Interviewer: The target is a plasmid stabilization system protein from Mannheimia.

Its sequence is: MPKKSHNIHYTQEALTDLENIAISVSEFTGYASSGIRLLEELENSISNLAIFPTMGVKGVIPDTRELYYNGYRIVYEVNANEISIITILHCSRLYP

The starting minibinder is: MKKFSKKNAKKMDKLTKLMKELYEEYYKENGEEYTEREKRNQEMLEKRKKKLSKGDAEFRIELAKFLLKRMNIPEDKKEKVIKKLEEVKKEL

Co-folded model of the target and the binder:
Amino acid sequence: MPKKSHNIHYTQEALTDLENIAISVSEFTGYASSGIRLLEELENSISNLAIFPTMGVKGVIPDTRELYYNGYRIVYEVNANEISIITILHCSRLYP
Amino acid sequence: MKKFSKKNAKKMDKLTKLMKELYEEYYKENGEEYTEREKRNQEMLEKRKKKLSKGDAEFRIELAKFLLKRMNIPEDKKEKVIKKLEEVKKEL
Repeated sequence: MPKKSHNIHYTQEALTDLENIAISVSEFTGYASSGIRLLEELENSISNLAIFPTMGVKGVIPDTRELYYNGYRIVYEVNANEISIITILHCSRLYP
Repeated sequence: MKKFSKKNAKKMDKLTKLMKELYEEYYKENGEEYTEREKRNQEMLEKRKKKLSKGDAEFRIELAKFLLKRMNIPEDKKEKVIKKLEEVKKEL
């Protein structure tokens, strides 16, 4: 049922990843707003996991799943009432 | 690009330290693997922050607000820090 959603939990690593992504995109584009906008887009994509926990594919690491958005890999874990966002990285980077 | 005044740079440094303390209070774990990976990520982040000039003040404030809102910490602690970040933003 769509009403029974999971809570989204960002690990410390995921928050650090988001900060690094925003800074990198801001530096690359020359626009701070581009970095913030990308984080908002990633969050919007992540928020869908609260309703559809299994919409990502099975991850390379056991017990993880992966959701892809705009060239980014979002690695997450589905627990009872919680989605843990483990790490977020551009697909051009090696993973695992 | 707007820069922090010297007074507001000190305020921002204090808020950054407070956010780091909140991280440690609510996210710290005993695992060495967790600690080592986080240390490396934090060291990389600190090097990038040194490149941010005072002219990136709005970006630093908005990024801090974004991250703070997504931290799994008590809402009253988030609200206090966010309010102070908004006060610094008004003074830019």

Designer: All structures and binding outcomes here are computed predictions, and none has been measured.

Interviewer: Is the L67Y variant worth synthesizing if I want tighter binding?

Designer: No, it is predicted to bind far worse. Leu67, on the binder's third helix, rests against target Leu15 and Glu19. With tyrosine there, the binder has no reliable placement on the target. The larger ring may not fit, though no new contacts are available to confirm that.

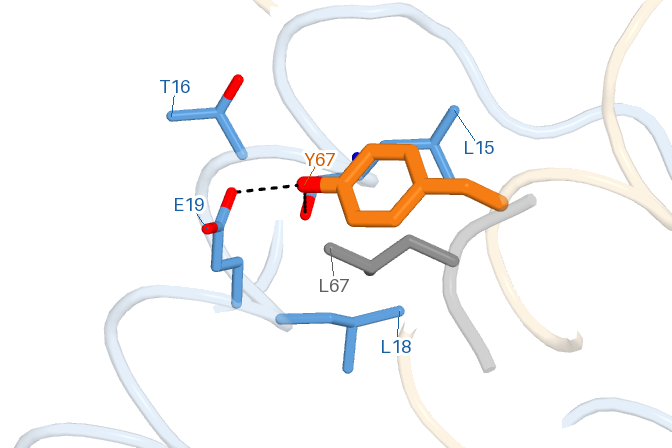
L67Y beside target Leu15, Thr16, Leu18 and Glu19, with the old side chain gray, the new one orange and target residues blue. Here and below, any dashes link polar atoms that lie close in one sampled model; the discussion ignores those that don't recur across predictions.

Interviewer: Do D13K and K49R together hold the target more firmly than the baseline, our best design so far?

Designer: No, less firmly in the prediction. Binder position 13, on the first helix, makes no lasting target contact either way. On the second helix, Arg49 keeps the salt bridge that Lys49 makes to target Glu19. Elsewhere, binder Tyr23 gains a hydrogen bond to that glutamate, while binder Asn72 stops leaning on target His9. These changes don't clearly explain the decline, and neither swap can be blamed alone.

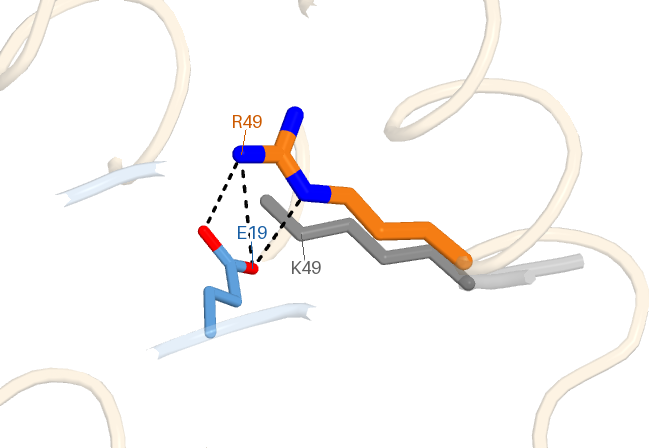
K49R beside target Glu19.

Interviewer: What would you anticipate from Y34R with E38D?

Designer: Essentially no change in predicted binding. In a binder loop, Arg34 stays against target Gln12 but trades the tyrosine's hydrogen bond there for one to target Thr16. Binder Glu38 touches target Gln12, whereas the shorter Asp38 lies against target Glu13, a like charge. New hydrogen bonds elsewhere, including one from binder Glu32 to the backbone of target Gln12, may offset that repulsion.

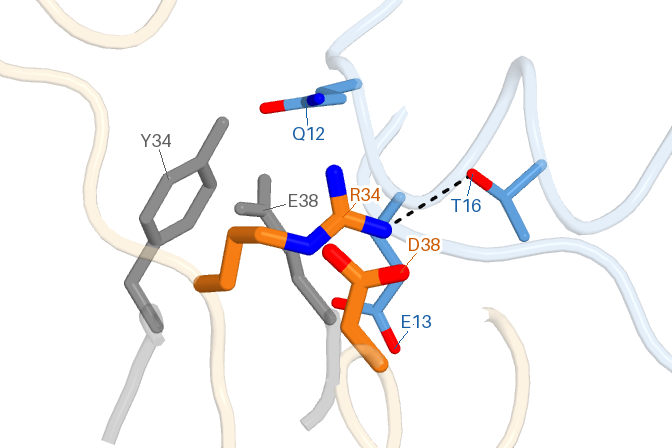
Y34R and E38D near target Gln12, Glu13 and Thr16, with the old binder laid onto the new pose.

Interviewer: Would F59M be worth making for tighter binding?

Designer: No, it is expected to bind worse. Phe59, on the binder's third helix, covers a mostly nonpolar target patch of Ala22, Ile23, Ser26, Ala32 and Ile36. Methionine no longer reaches Ser26 or Ile36, and binder Asn72 loses its packing against target His9. The flexible chain may settle poorly here, though reduced coverage alone need not be the cause.

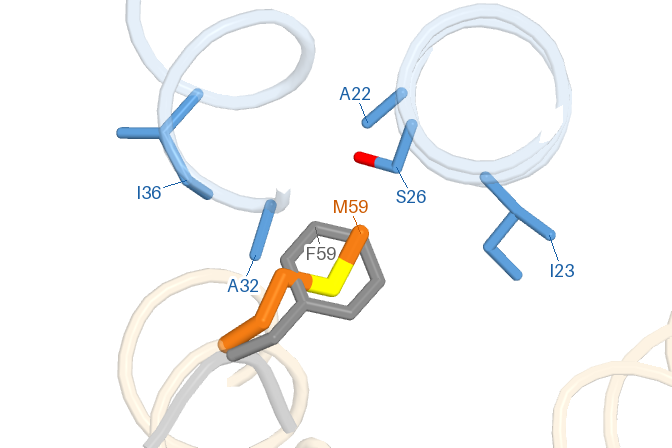
F59M among target Ala22, Ile23, Ser26, Ala32 and Ile36.

Interviewer: Does R70Y give a firmer hold than the baseline?

Designer: No, the modelled hold is weaker. Arg70, on the binder's third helix, lies against target Tyr10 and Glu43 and forms a salt bridge with the latter. Tyrosine touches both but has no positive charge, which suggests that the charge pairing matters.

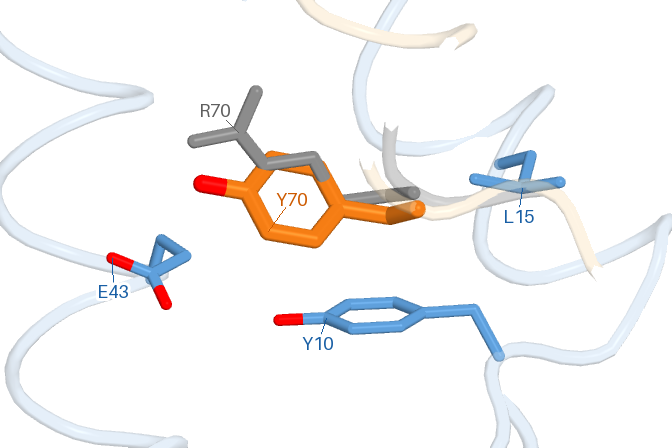
R70Y beside target Tyr10, Leu15 and Glu43.

Interviewer: What outcome do you expect from M44Q with V81I?

Designer: A predicted improvement, so both swaps enter the baseline. Neither binder position, 44 on the second helix or 81 on the fourth, touches the target steadily before or after. Binder Leu63 and Phe66 even lose contact with target Ile23 and Glu43, respectively. The contacts don't explain the gain, and the credit can't be divided between the swaps.

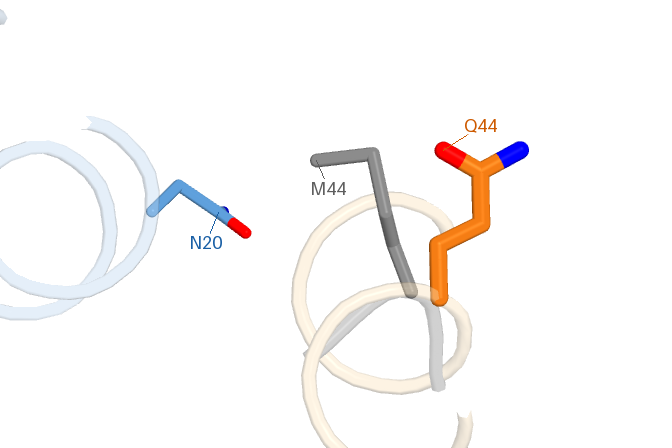
M44Q near target Asn20.

Interviewer: Is Y23Q a variant worth synthesizing?

Designer: Yes, likely so: computed binding improves, and the swap is kept. Tyr23, on the binder's first helix, touches target Gln12 and Leu15 and hydrogen-bonds to the Gln12 backbone. Glutamine gives up the packing and simply hydrogen-bonds to target Gln12. A slimmer polar side chain may be easier to accommodate there.

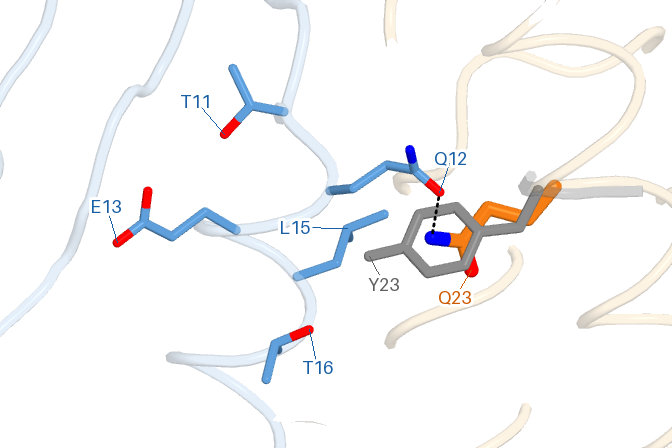
Y23Q near target Thr11, Gln12, Glu13, Leu15 and Thr16.

Interviewer: I'm curious whether L52Y leaves the target more firmly bound.

Designer: No, about as firmly in the prediction, so leucine stays. Leu52, on the binder's second helix, meets target Ile23, and tyrosine extends that contact to target Ser26 and Glu27. Covering these polar neighbours apparently adds little.

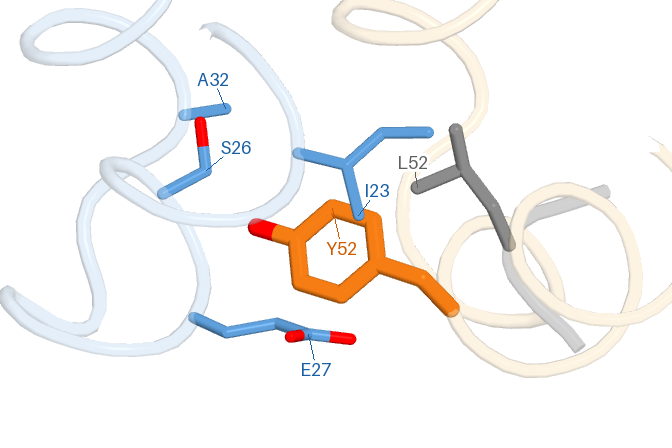
L52Y near target Ile23, Ser26, Glu27 and Ala32.

Interviewer: What would F59N do to binding?

Designer: Essentially nothing, by the prediction, and the baseline keeps Phe59. Of the ring's target patch, asparagine touches only Ala32. Meanwhile, binder Lys49 and Leu52 pick up target Ile23 and Glu27, respectively, which may compensate, although other packing is lost. Since methionine fares worse on an earlier baseline, coverage of this patch can't by itself explain both results.

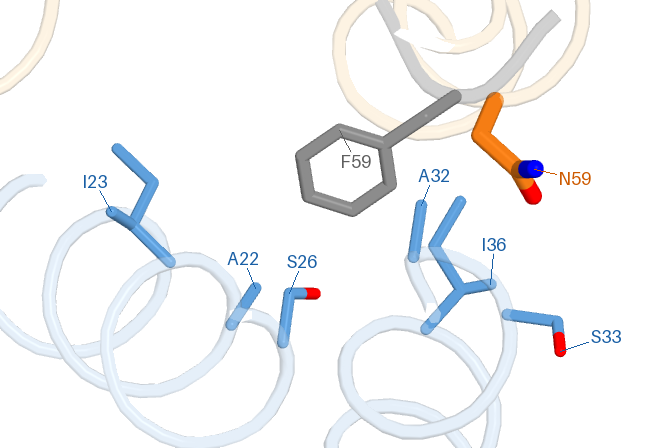
F59N among target Ala22, Ile23, Ser26, Ala32, Ser33 and Ile36.

Interviewer: Should I synthesize K20Y with E32H for tighter binding?

Designer: No, the pair is predicted to bind worse. On the binder's first helix, Tyr20 gains a hydrogen bond to target Glu19, where lysine has no stable contact. In the binder's loop, however, Glu32 hydrogen-bonds to target His9 and, through its own backbone, to target Gln12, and histidine keeps neither link. That loss may outweigh the gain, but the swaps aren't assessed separately.

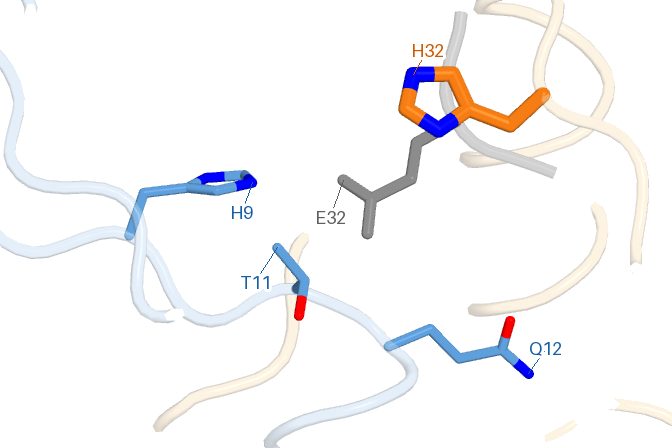
E32H near target His9, Thr11 and Gln12.

Interviewer: Is the target held more firmly with N72D?

Designer: Yes, more firmly as modelled, and the swap joins the baseline. Asn72, in the loop after the binder's third helix, only rests against target His9. Aspartate keeps that contact and adds a hydrogen bond, plausibly because a carboxylate is a strong acceptor. Binder Leu45 and Lys49 also settle against target Ile23. The gain comes despite like charges approaching: binder Asp72 near target Glu82, and binder Glu46 near target Glu19.

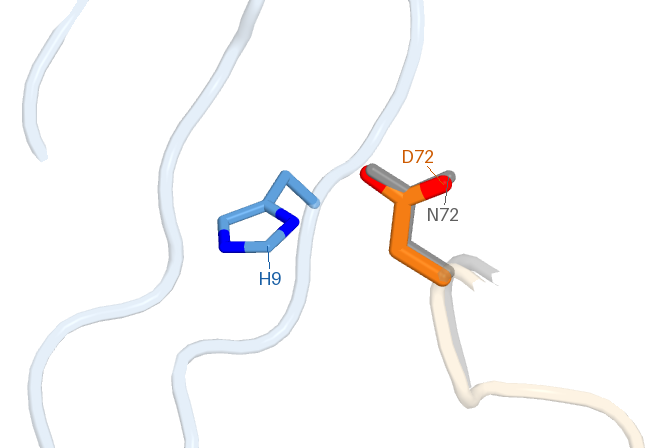
N72D beside target His9.

Interviewer: What do you anticipate for R48L?

Designer: A large decline in predicted binding. From the binder's second helix, Arg48 hydrogen-bonds to target Asn20 and Ser24, lies along Ile23 and forms a salt bridge with Glu27. Leucine, shorter and nonpolar, only grazes them. Farther off, binder Tyr27 loses its hold on target His9, Tyr10 and Thr11, so the arginine may help position the whole binder.

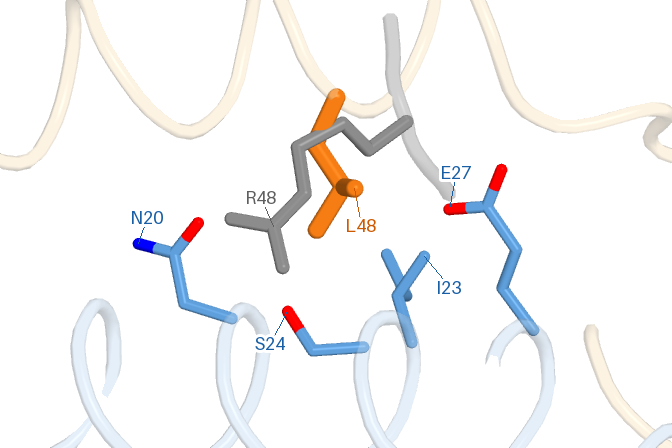
R48L near target Asn20, Ile23, Ser24 and Glu27, with the old binder laid onto the new pose.

Interviewer: Does R60F merit synthesis?

Designer: No, its computed binding is far worse. Position 60, on the binder's third helix, has no persistent target contact as either residue. Contacts shift elsewhere, with binder Leu45 leaving target Ile23, for example, but they don't explain so large a drop. Replacing a charged side chain with an aromatic one might disturb the binder's own structure.

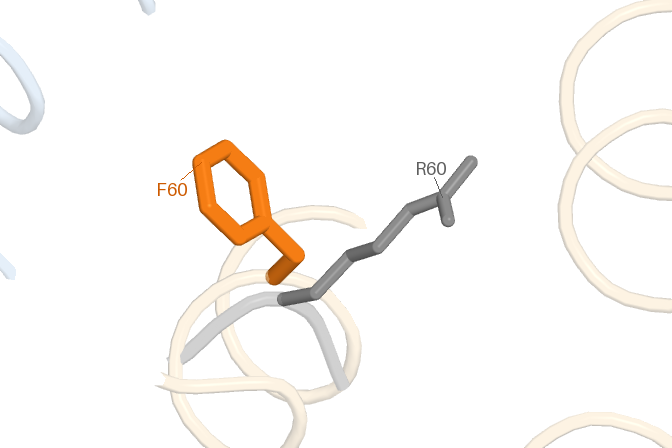
R60F, with no target residue close enough to be drawn.

Interviewer: Would Y27Q grip the target more firmly than the baseline does?

Designer: No, the predicted grip is weaker. Tyr27, on the binder's first helix, lies across target His9, Thr11 and Gln12 and hydrogen-bonds to the backbone of target Tyr10. Glutamine keeps that bond and the His9 contact, and its backbone bonds to Gln12, but the packing against Thr11 and Gln12 goes. Binder Glu32 also lets go of this stretch, suggesting that the ring supports the neighbouring loop.

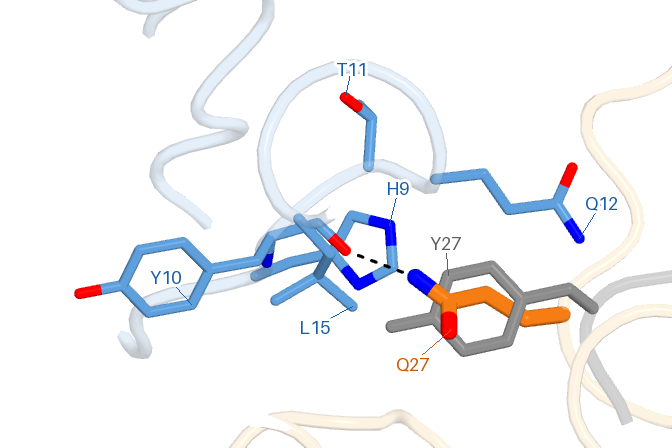
Y27Q near target His9, Tyr10, Thr11, Gln12 and Leu15.

Interviewer: How would binding respond to Y34I with K80E?

Designer: Essentially no change is predicted, so the baseline stands. Binder Tyr34 touches target Gln12 and hydrogen-bonds to target Thr16, while isoleucine merely brushes Gln12. Position 80, on the binder's fourth helix, has no regular target contact with either charge. As with the earlier arginine variant, Tyr34 seems replaceable, though both results involve a second swap.

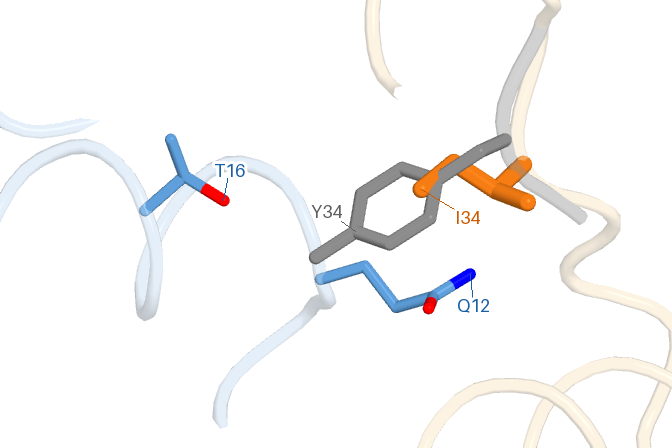
Y34I near target Gln12 and Thr16.

Interviewer: Is M12F with L63V worth making for tighter binding?

Designer: Probably not, as modelled binding looks unchanged. Position 12, on the binder's first helix, doesn't engage the target steadily in either form. Binder Leu63 sits against target Glu19 and Ile36, which the shorter valine scarcely reaches. A new salt bridge between binder Arg37 and target Glu13 may help make up for that.

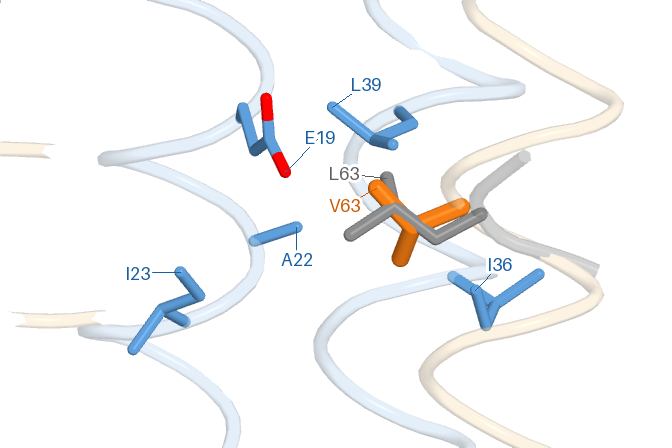
L63V near target Glu19, Ala22, Ile23, Ile36 and Leu39.

Interviewer: Which design comes out best overall?

Designer: The one carrying Y23Q, M44Q, N72D and V81I, which is predicted to bind far better than the start and has a confidently modelled interface.

Its sequence is: MKKFSKKNAKKMDKLTKLMKELQEEYYKENGEEYTEREKRNQEQLEKRKKKLSKGDAEFRIELAKFLLKRMDIPEDKKEKIIKKLEEVKKEL

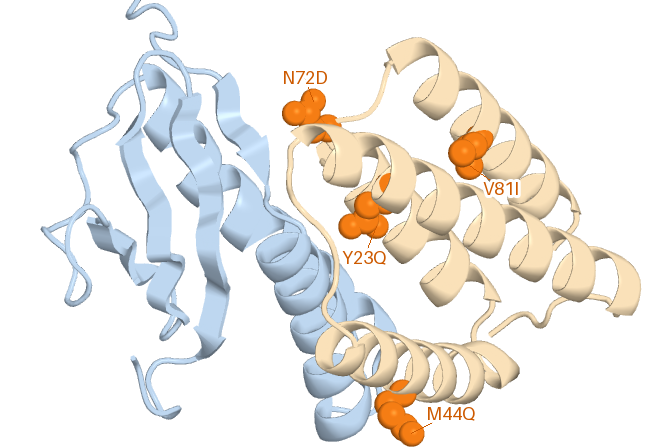
The whole final complex, with the target pale blue, the binder pale orange and side chains that differ from the start as orange spheres.

Interviewer: What does this target want from a binder?

Designer: The predictions favor long, positive side chains facing its glutamates: binder Arg48 at target Glu27, where it also reaches Asn20 and Ser24, binder Arg70 at target Glu43, and binder Lys49 at target Glu19. Around target His9 through Gln12, they favor the ring of binder Tyr27 alongside the hydrogen-bonding binder residues Gln23, Glu32 and Asp72. They also favor binder Gln44 and Ile81 as a pair, and keeping Arg60, although none of these contacts the target steadily.

Binder Leu45, Leu52, Phe59, Leu63, Phe66 and Leu67 supply nonpolar packing along the target's helices. Extra coverage is no guarantee of better predicted binding, since tyrosine at 52 adds nothing evident and position 59 tolerates asparagine. In the binder, the predictions argue against methionine at 59, a bulky tyrosine at 67, and giving up either the ring at 27 or the charge at 48 or 70.